Side-chain edits to a minibinder for a Rap1a domain protein

The starting design is a helical minibinder of 78 residues that rests its first two helices against the target, a Rap1a immunity protein domain-containing protein from Chromatiaceae. Every structure and outcome here is computed, and none comes from a binding measurement.

Target sequence, possibly one domain of the full protein: MTLANLLIVSFCAALAGSASAVESEDLRFDTTEDLYQVCAADPASPAQLACTGFIEATVQYHDGVADRTEMKRLICYPSGATIADGREAFLRWAEDNKDDATLMGEQPVVGLVRSLANAFPCR

Starting design: MDLKDQIALLELAYVYFDATIDDDEEFKKKFKKIVKSFSEYMSKDEKKIMKKEMEKVAKLLNDEESEEFMEDLFKDYQ

A model of the two together, with the target as the first chain:
């Protein structure tokens, strides 16, 4: 064992320790409350990509299920509606319901669909 | 959301959890939790309708495990 080998191992450990990972808990949303915190984050935060990505995926999933089954469609978007409109609708809904531990404790896909169905109901 | 919309959302959640949760026990736990959450806002009559409609979904899937799960889940909703 040479001194150079000991320094290489020590250097690699130091580099691994200095590479701060994005905290997985900051980007996880196990509940509607978690999604609310993620979507309400600073617009410049990486959390905004997680928020808008989750909304897009949820909307595509709802539309796919509604188009391919006889399940009742829950969300009917007006012409020109965007993912940002969905984010704003969710934030408003969550603010109105933030003290309801039952609703805010539901899985995020459920809370998101509730909020979008409230803002963009089908007639 | 009216009751029909709430039931449709439970059906969507069932399909979503079934598609995204590999572990049967995790799936059952999460779906049971969401049904309980919805029931907090339902009358006794609405709970009976929910039970009946979700049992129909299990029957349409023609899957013995789904039927057993739904029967067990809703035995506490009388």

On the binder's first helix, Leu9, Leu12 and Tyr16 cover a largely nonpolar target surface that includes Tyr61, Met71, Leu74, Val109, Val110 and Val113, while Asp5 forms a salt bridge with target Lys72. On the second helix, Ile34 and Phe38 lie against target Glu106 and Val110, and Ser37 and Tyr41 supply hydrogen bonds. Each design is compared with the parent sequence, meaning the best one so far.

The first design changes Ser37 to Ala in the second helix, where the serine touches target Glu106 and hydrogen bonds to it. By the model, this design is far less likely to bind. No reliable pose emerges, but alanine is serine without its hydroxyl, so the lost hydrogen bond is a plausible cause.

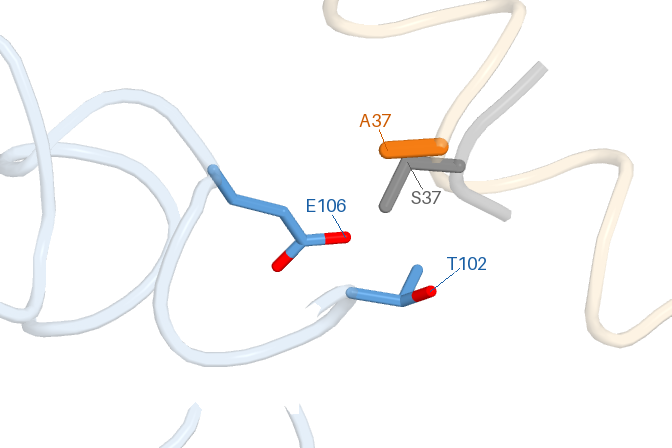
Ser37 to Ala, with the old side chain in gray, the new one in orange, and target Thr102 and Glu106 in blue. The close-ups each come from a single predicted structure, whose polar contacts are dashed; some don't hold up in repeat predictions, and the text doesn't count them.

In the first helix, Ala8 to Phe replaces a methyl group that rests on target Leu74. The modelled interface deteriorates sharply, and the binder cannot be placed with confidence. There may be too little room here for a ring.

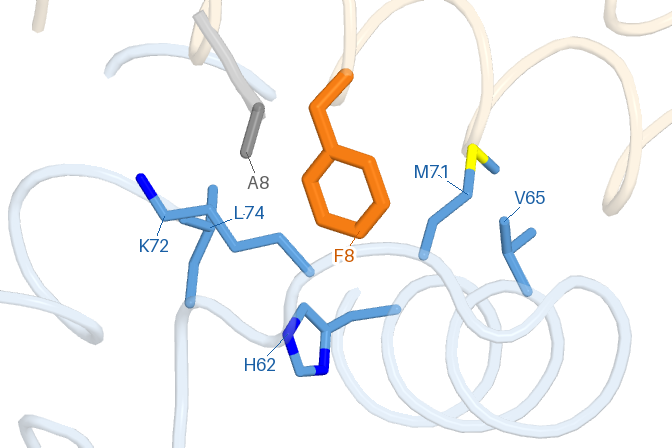
Ala8 to Phe, near target His62, Val65, Met71, Lys72 and Leu74.

Glu68 to Lys reverses a charge in the binder's fourth helix, at a position with no lasting contact with the target. The model finds this design more likely to bind, and Lys68 enters the parent sequence. The lysine makes no consistent contact either, so contacts do not explain the gain. A change in charge balance on this rather acidic binder is one possibility.

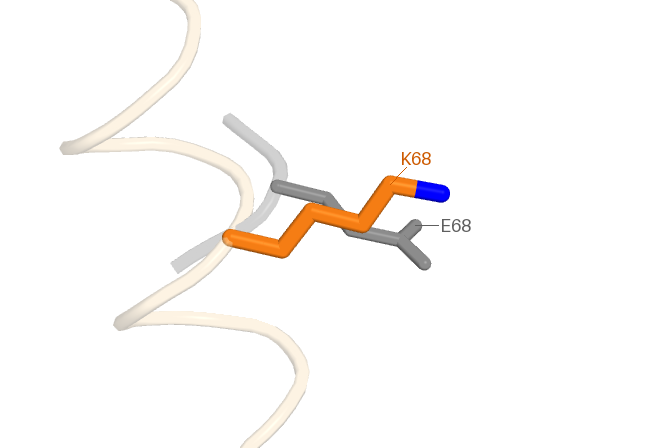
Glu68 to Lys, with no target residue close enough to be drawn.

With Lys68 in place, the next design repeats Ala8 to Phe, again replacing the alanine against target Leu74. Predicted binding becomes much less likely, with no dependable pose. The distant charge change evidently does nothing to accommodate the ring.

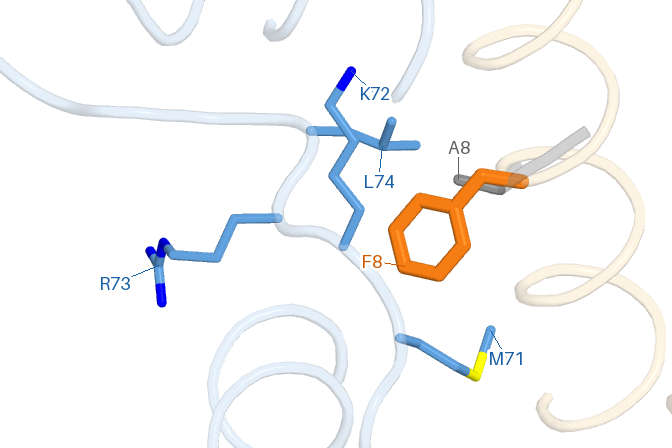
Ala8 to Phe, near target Met71, Lys72, Arg73 and Leu74.

Phe38 to Asp edits a second-helix residue that lies against target Glu106, Val110 and Arg114. The result is far less likely to bind, by the model, and its placement is uncertain. Aspartate could in principle pair with the arginine, but it gives up a broad nonpolar face and brings negative charge toward the glutamate, which probably costs more.

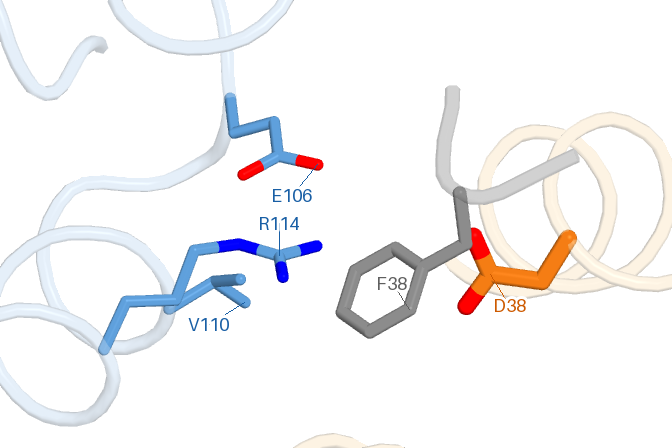
Phe38 to Asp, with target Glu106, Val110 and Arg114.

Glu11 to Asn shortens and neutralizes a first-helix side chain that leans on target Met71. The modelled interface deteriorates greatly. Asn11 keeps no regular contact with the target, which suggests that reach matters: a glutamate can pack through the methylene groups beneath its charged tip. The loss of charge may also contribute.

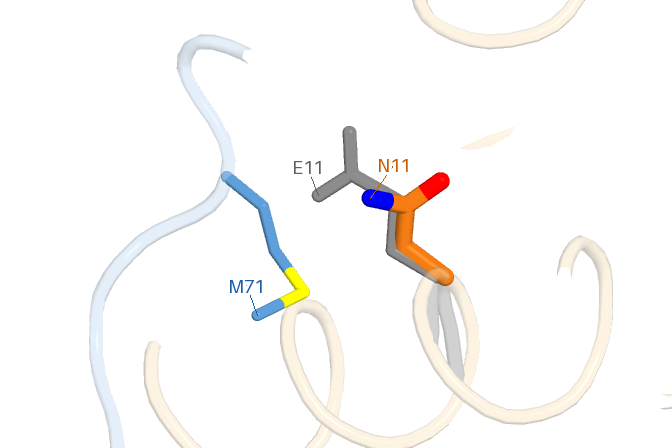
Glu11 to Asn, beside target Met71.

Leu9 to Pro alters the first helix where it meets target Leu74, Val110 and Val113. The model rates binding as much less likely and settles on no clear pose. Proline lacks the backbone NH that a helical hydrogen bond needs, so it probably distorts the helix as well as removing the leucine's packing.

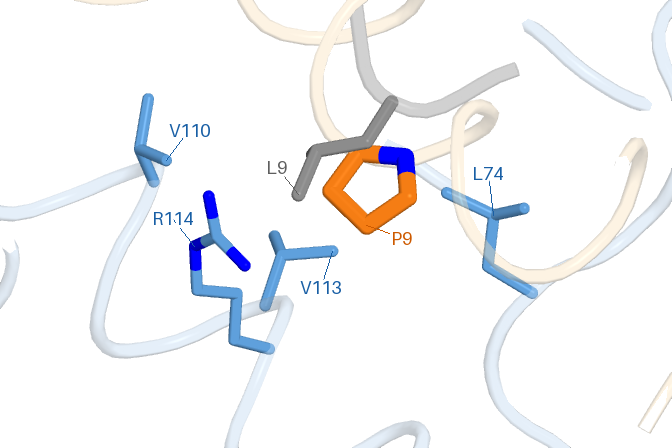
Leu9 to Pro, with target Leu74, Val110, Val113 and Arg114.

Tyr41 to Trp exchanges aromatic residues in the second helix. The tyrosine hydrogen bonds to target Asp100 and rests on Thr102 and Leu103. The modelled interface deteriorates severely, leaving no trustworthy arrangement to inspect. Tryptophan can also donate a hydrogen bond, but its NH sits in a wider ring system and may not reach where the hydroxyl does.

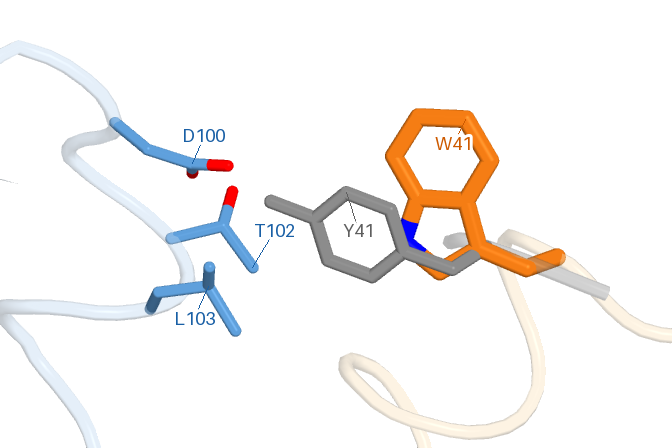
Tyr41 to Trp, with target Asp100, Thr102 and Leu103.

Leu12 to Phe enlarges a first-helix residue surrounded by target Tyr61, His62, Val65, Met71 and Val113. The modelled interface improves, and the edit is carried forward. Phe12 keeps those neighbours and also reaches target Val109, although binder Val15 loses its backbone hydrogen bond to Tyr61. The ring seems to fill this mostly nonpolar hollow well enough to outweigh that loss.

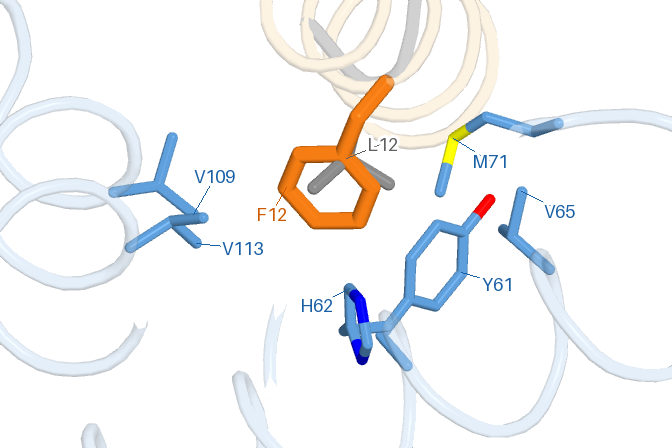
Leu12 to Phe, among target Tyr61, His62, Val65, Met71, Val109 and Val113.

Further along the first helix, Phe17 to Met replaces a ring lying against target Gln107. By the model, the design is less likely to bind. Methionine still touches Gln107, so the difference may lie in the quality of the contact, with a flexible chain covering the glutamine less well than a flat ring.

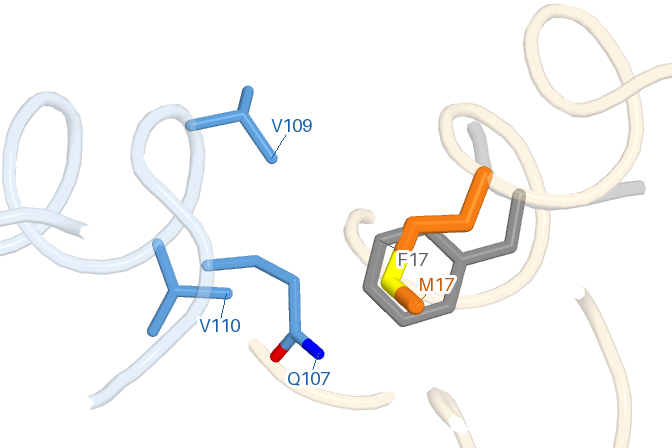
Phe17 to Met, near target Gln107, Val109 and Val110.

Phe17 to Gln puts an amide in place of the same ring beside target Gln107. Here the modelled interface deteriorates steeply. Gln17 touches Gln107 and hydrogen bonds to it, and binder Leu9 gains target Arg114. However, binder Lys30 loses its backbone hydrogen bond to Gln107, and binder Ile34 leaves target Glu106 and Val110. The phenylalanine may help seat the second helix, a role that a new hydrogen bond would not replace.

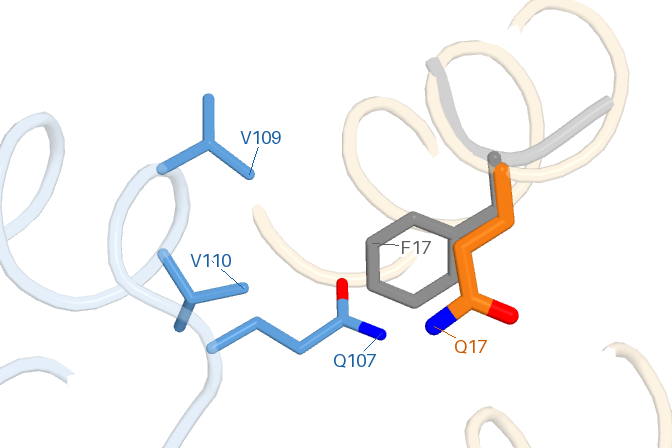
Phe17 to Gln, near target Gln107, Val109 and Val110.

Ala8 to Tyr brings a hydroxyl-bearing ring to the first-helix position that meets target Leu74. Binding is far less likely, by the model. Tyr8 touches target Lys72 as well as Leu74, so extra contact need not mean a better fit. Together with the phenylalanine designs, this suggests that bulk here hinders the helix's close approach.

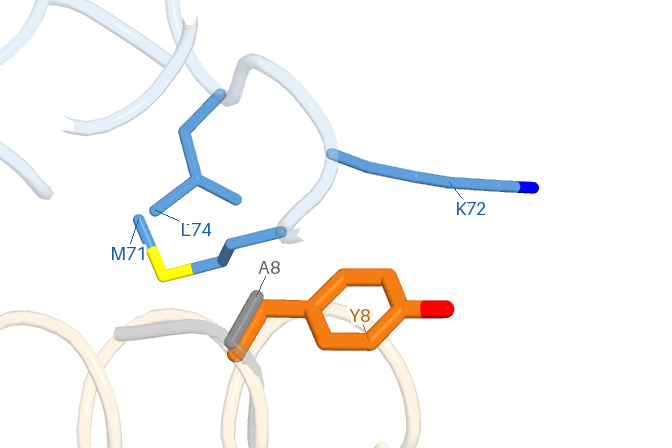
Ala8 to Tyr, with target Met71, Lys72 and Leu74.

Val15 to Arg places a long, charged side chain in the first helix, where valine touches target Tyr61. The model judges this design more likely to bind, and it becomes the parent sequence. Arg15 restores the backbone hydrogen bond to Tyr61 and reaches Thr69 in a target loop. Binder Ala19 now meets Tyr61 too, and binder Leu9 meets target Arg114. Replacing the beta-branched valine, a relatively poor helix former, may let the helix settle more closely.

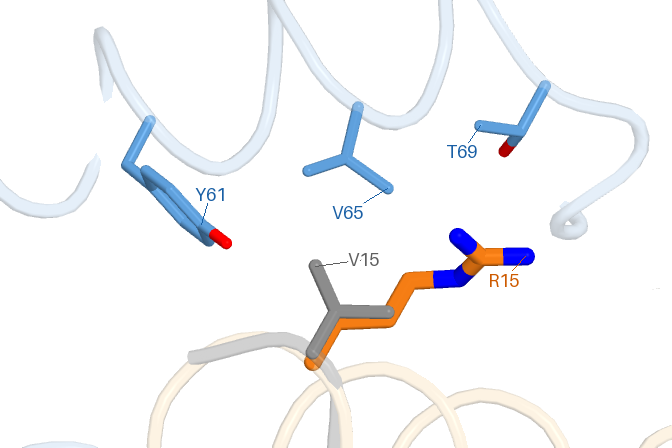
Val15 to Arg, with target Tyr61, Val65 and Thr69.

Arg15 to His then edits that arginine, with its backbone bond to target Tyr61 and its contact with Thr69. The modelled interface is about as good as before, and the parent sequence keeps arginine. His15 retains the backbone bond and touches target Val65 instead, suggesting that neither a full positive charge nor the Thr69 contact is essential.

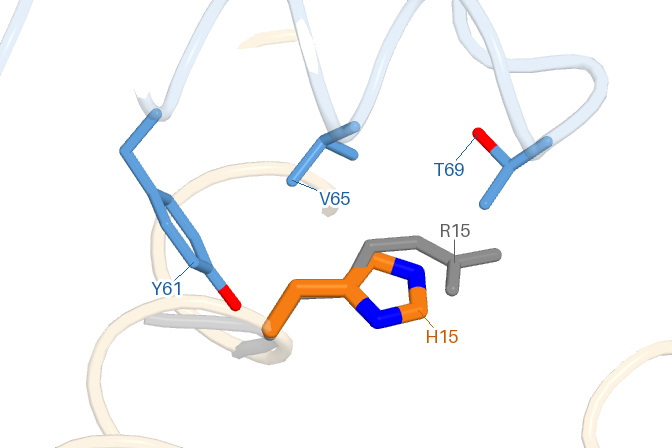
Arg15 to His, with target Tyr61, Val65 and Thr69.

Phe38 to Ile puts a branched nonpolar residue where the second-helix ring meets target Glu106, Val110 and Arg114. The modelled interface deteriorates. Ile38 only grazes Glu106 and Arg114 and loses Val110, while binder Leu60 picks up target Glu70. The setback is smaller than with aspartate, consistent with a site that favors both nonpolar character and the ring's reach.

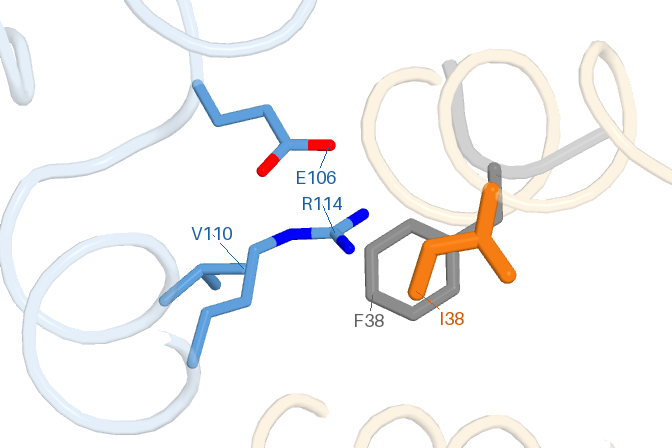
Phe38 to Ile, with target Glu106, Val110 and Arg114.

Phe12 to Trp enlarges the first-helix ring that now sits among target Tyr61, His62, Met71, Val109 and Val113. The design is much less likely to bind, by the model. Trp12 adds target Thr58 and Val65 to those contacts, but binder Leu9 loses target Arg114. The hollow probably has a size limit, with leucine underfilling it and tryptophan crowding it.

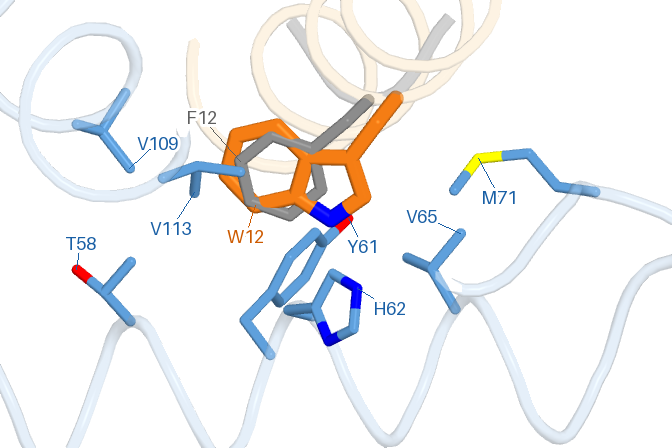
Phe12 to Trp, among target Thr58, Tyr61, His62, Val65, Met71, Val109 and Val113.

Leu9 to Glu introduces a charge where the first-helix leucine touches target Leu74, Val110, Val113 and Arg114. The modelled interface deteriorates greatly. Glu9 forms a salt bridge with Arg114 and still touches Leu74, but leaves both valines. Elsewhere, binder Ile34 loses target Glu106, and binder Leu60 gains target Glu70. The ion pair apparently cannot repay the lost nonpolar packing.

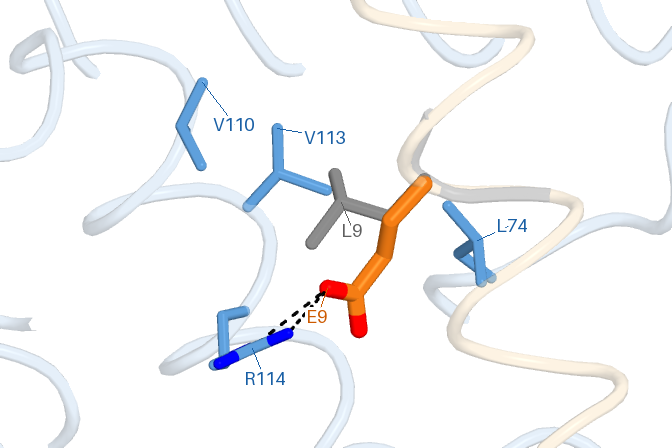
Leu9 to Glu, with target Leu74, Val110, Val113 and Arg114.

The best design overall carries Glu68 to Lys, Leu12 to Phe and Val15 to Arg. By the model, it is far more likely to bind than the starting design, and its interface is predicted with confidence.

Final design: MDLKDQIALLEFAYRYFDATIDDDEEFKKKFKKIVKSFSEYMSKDEKKIMKKEMEKVAKLLNDEESEKFMEDLFKDYQ

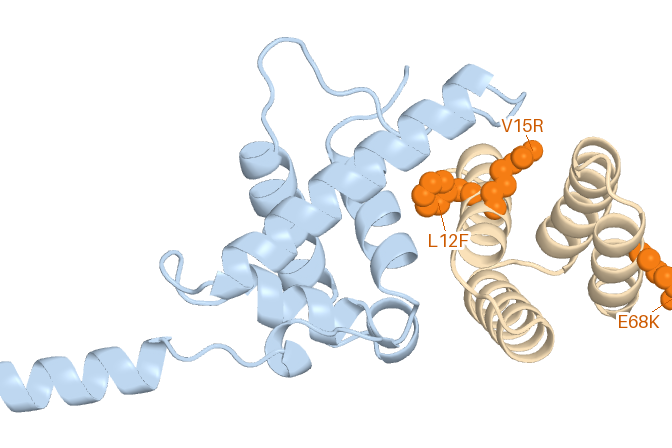
The final complex, with the target in pale blue, the binder in pale orange, and side chains that differ from the start as orange spheres.

The predictions favor a binder whose first helix covers the target's nonpolar surface with side chains of matching size. That means leucine at position 9 against target Leu74, Val110 and Val113, phenylalanine at 12 between target Tyr61, Met71 and Val109, and a small alanine at 8. Around these, they favor glutamate at 11 reaching target Met71, arginine or histidine at 15 with a backbone bond to target Tyr61, and phenylalanine at 17 against target Gln107.

On the second helix, they favor phenylalanine at 38 over target Val110, with the hydroxyl-bearing Ser37 and Tyr41 bonding to target Glu106 and Asp100, respectively. Lysine at binder position 68 helps for reasons the contacts do not reveal. The predictions argue against rings at 8, tryptophan at 12 or 41, proline at 9, acidic residues at 9 or 38, and trading away nonpolar packing for a new hydrogen bond or salt bridge.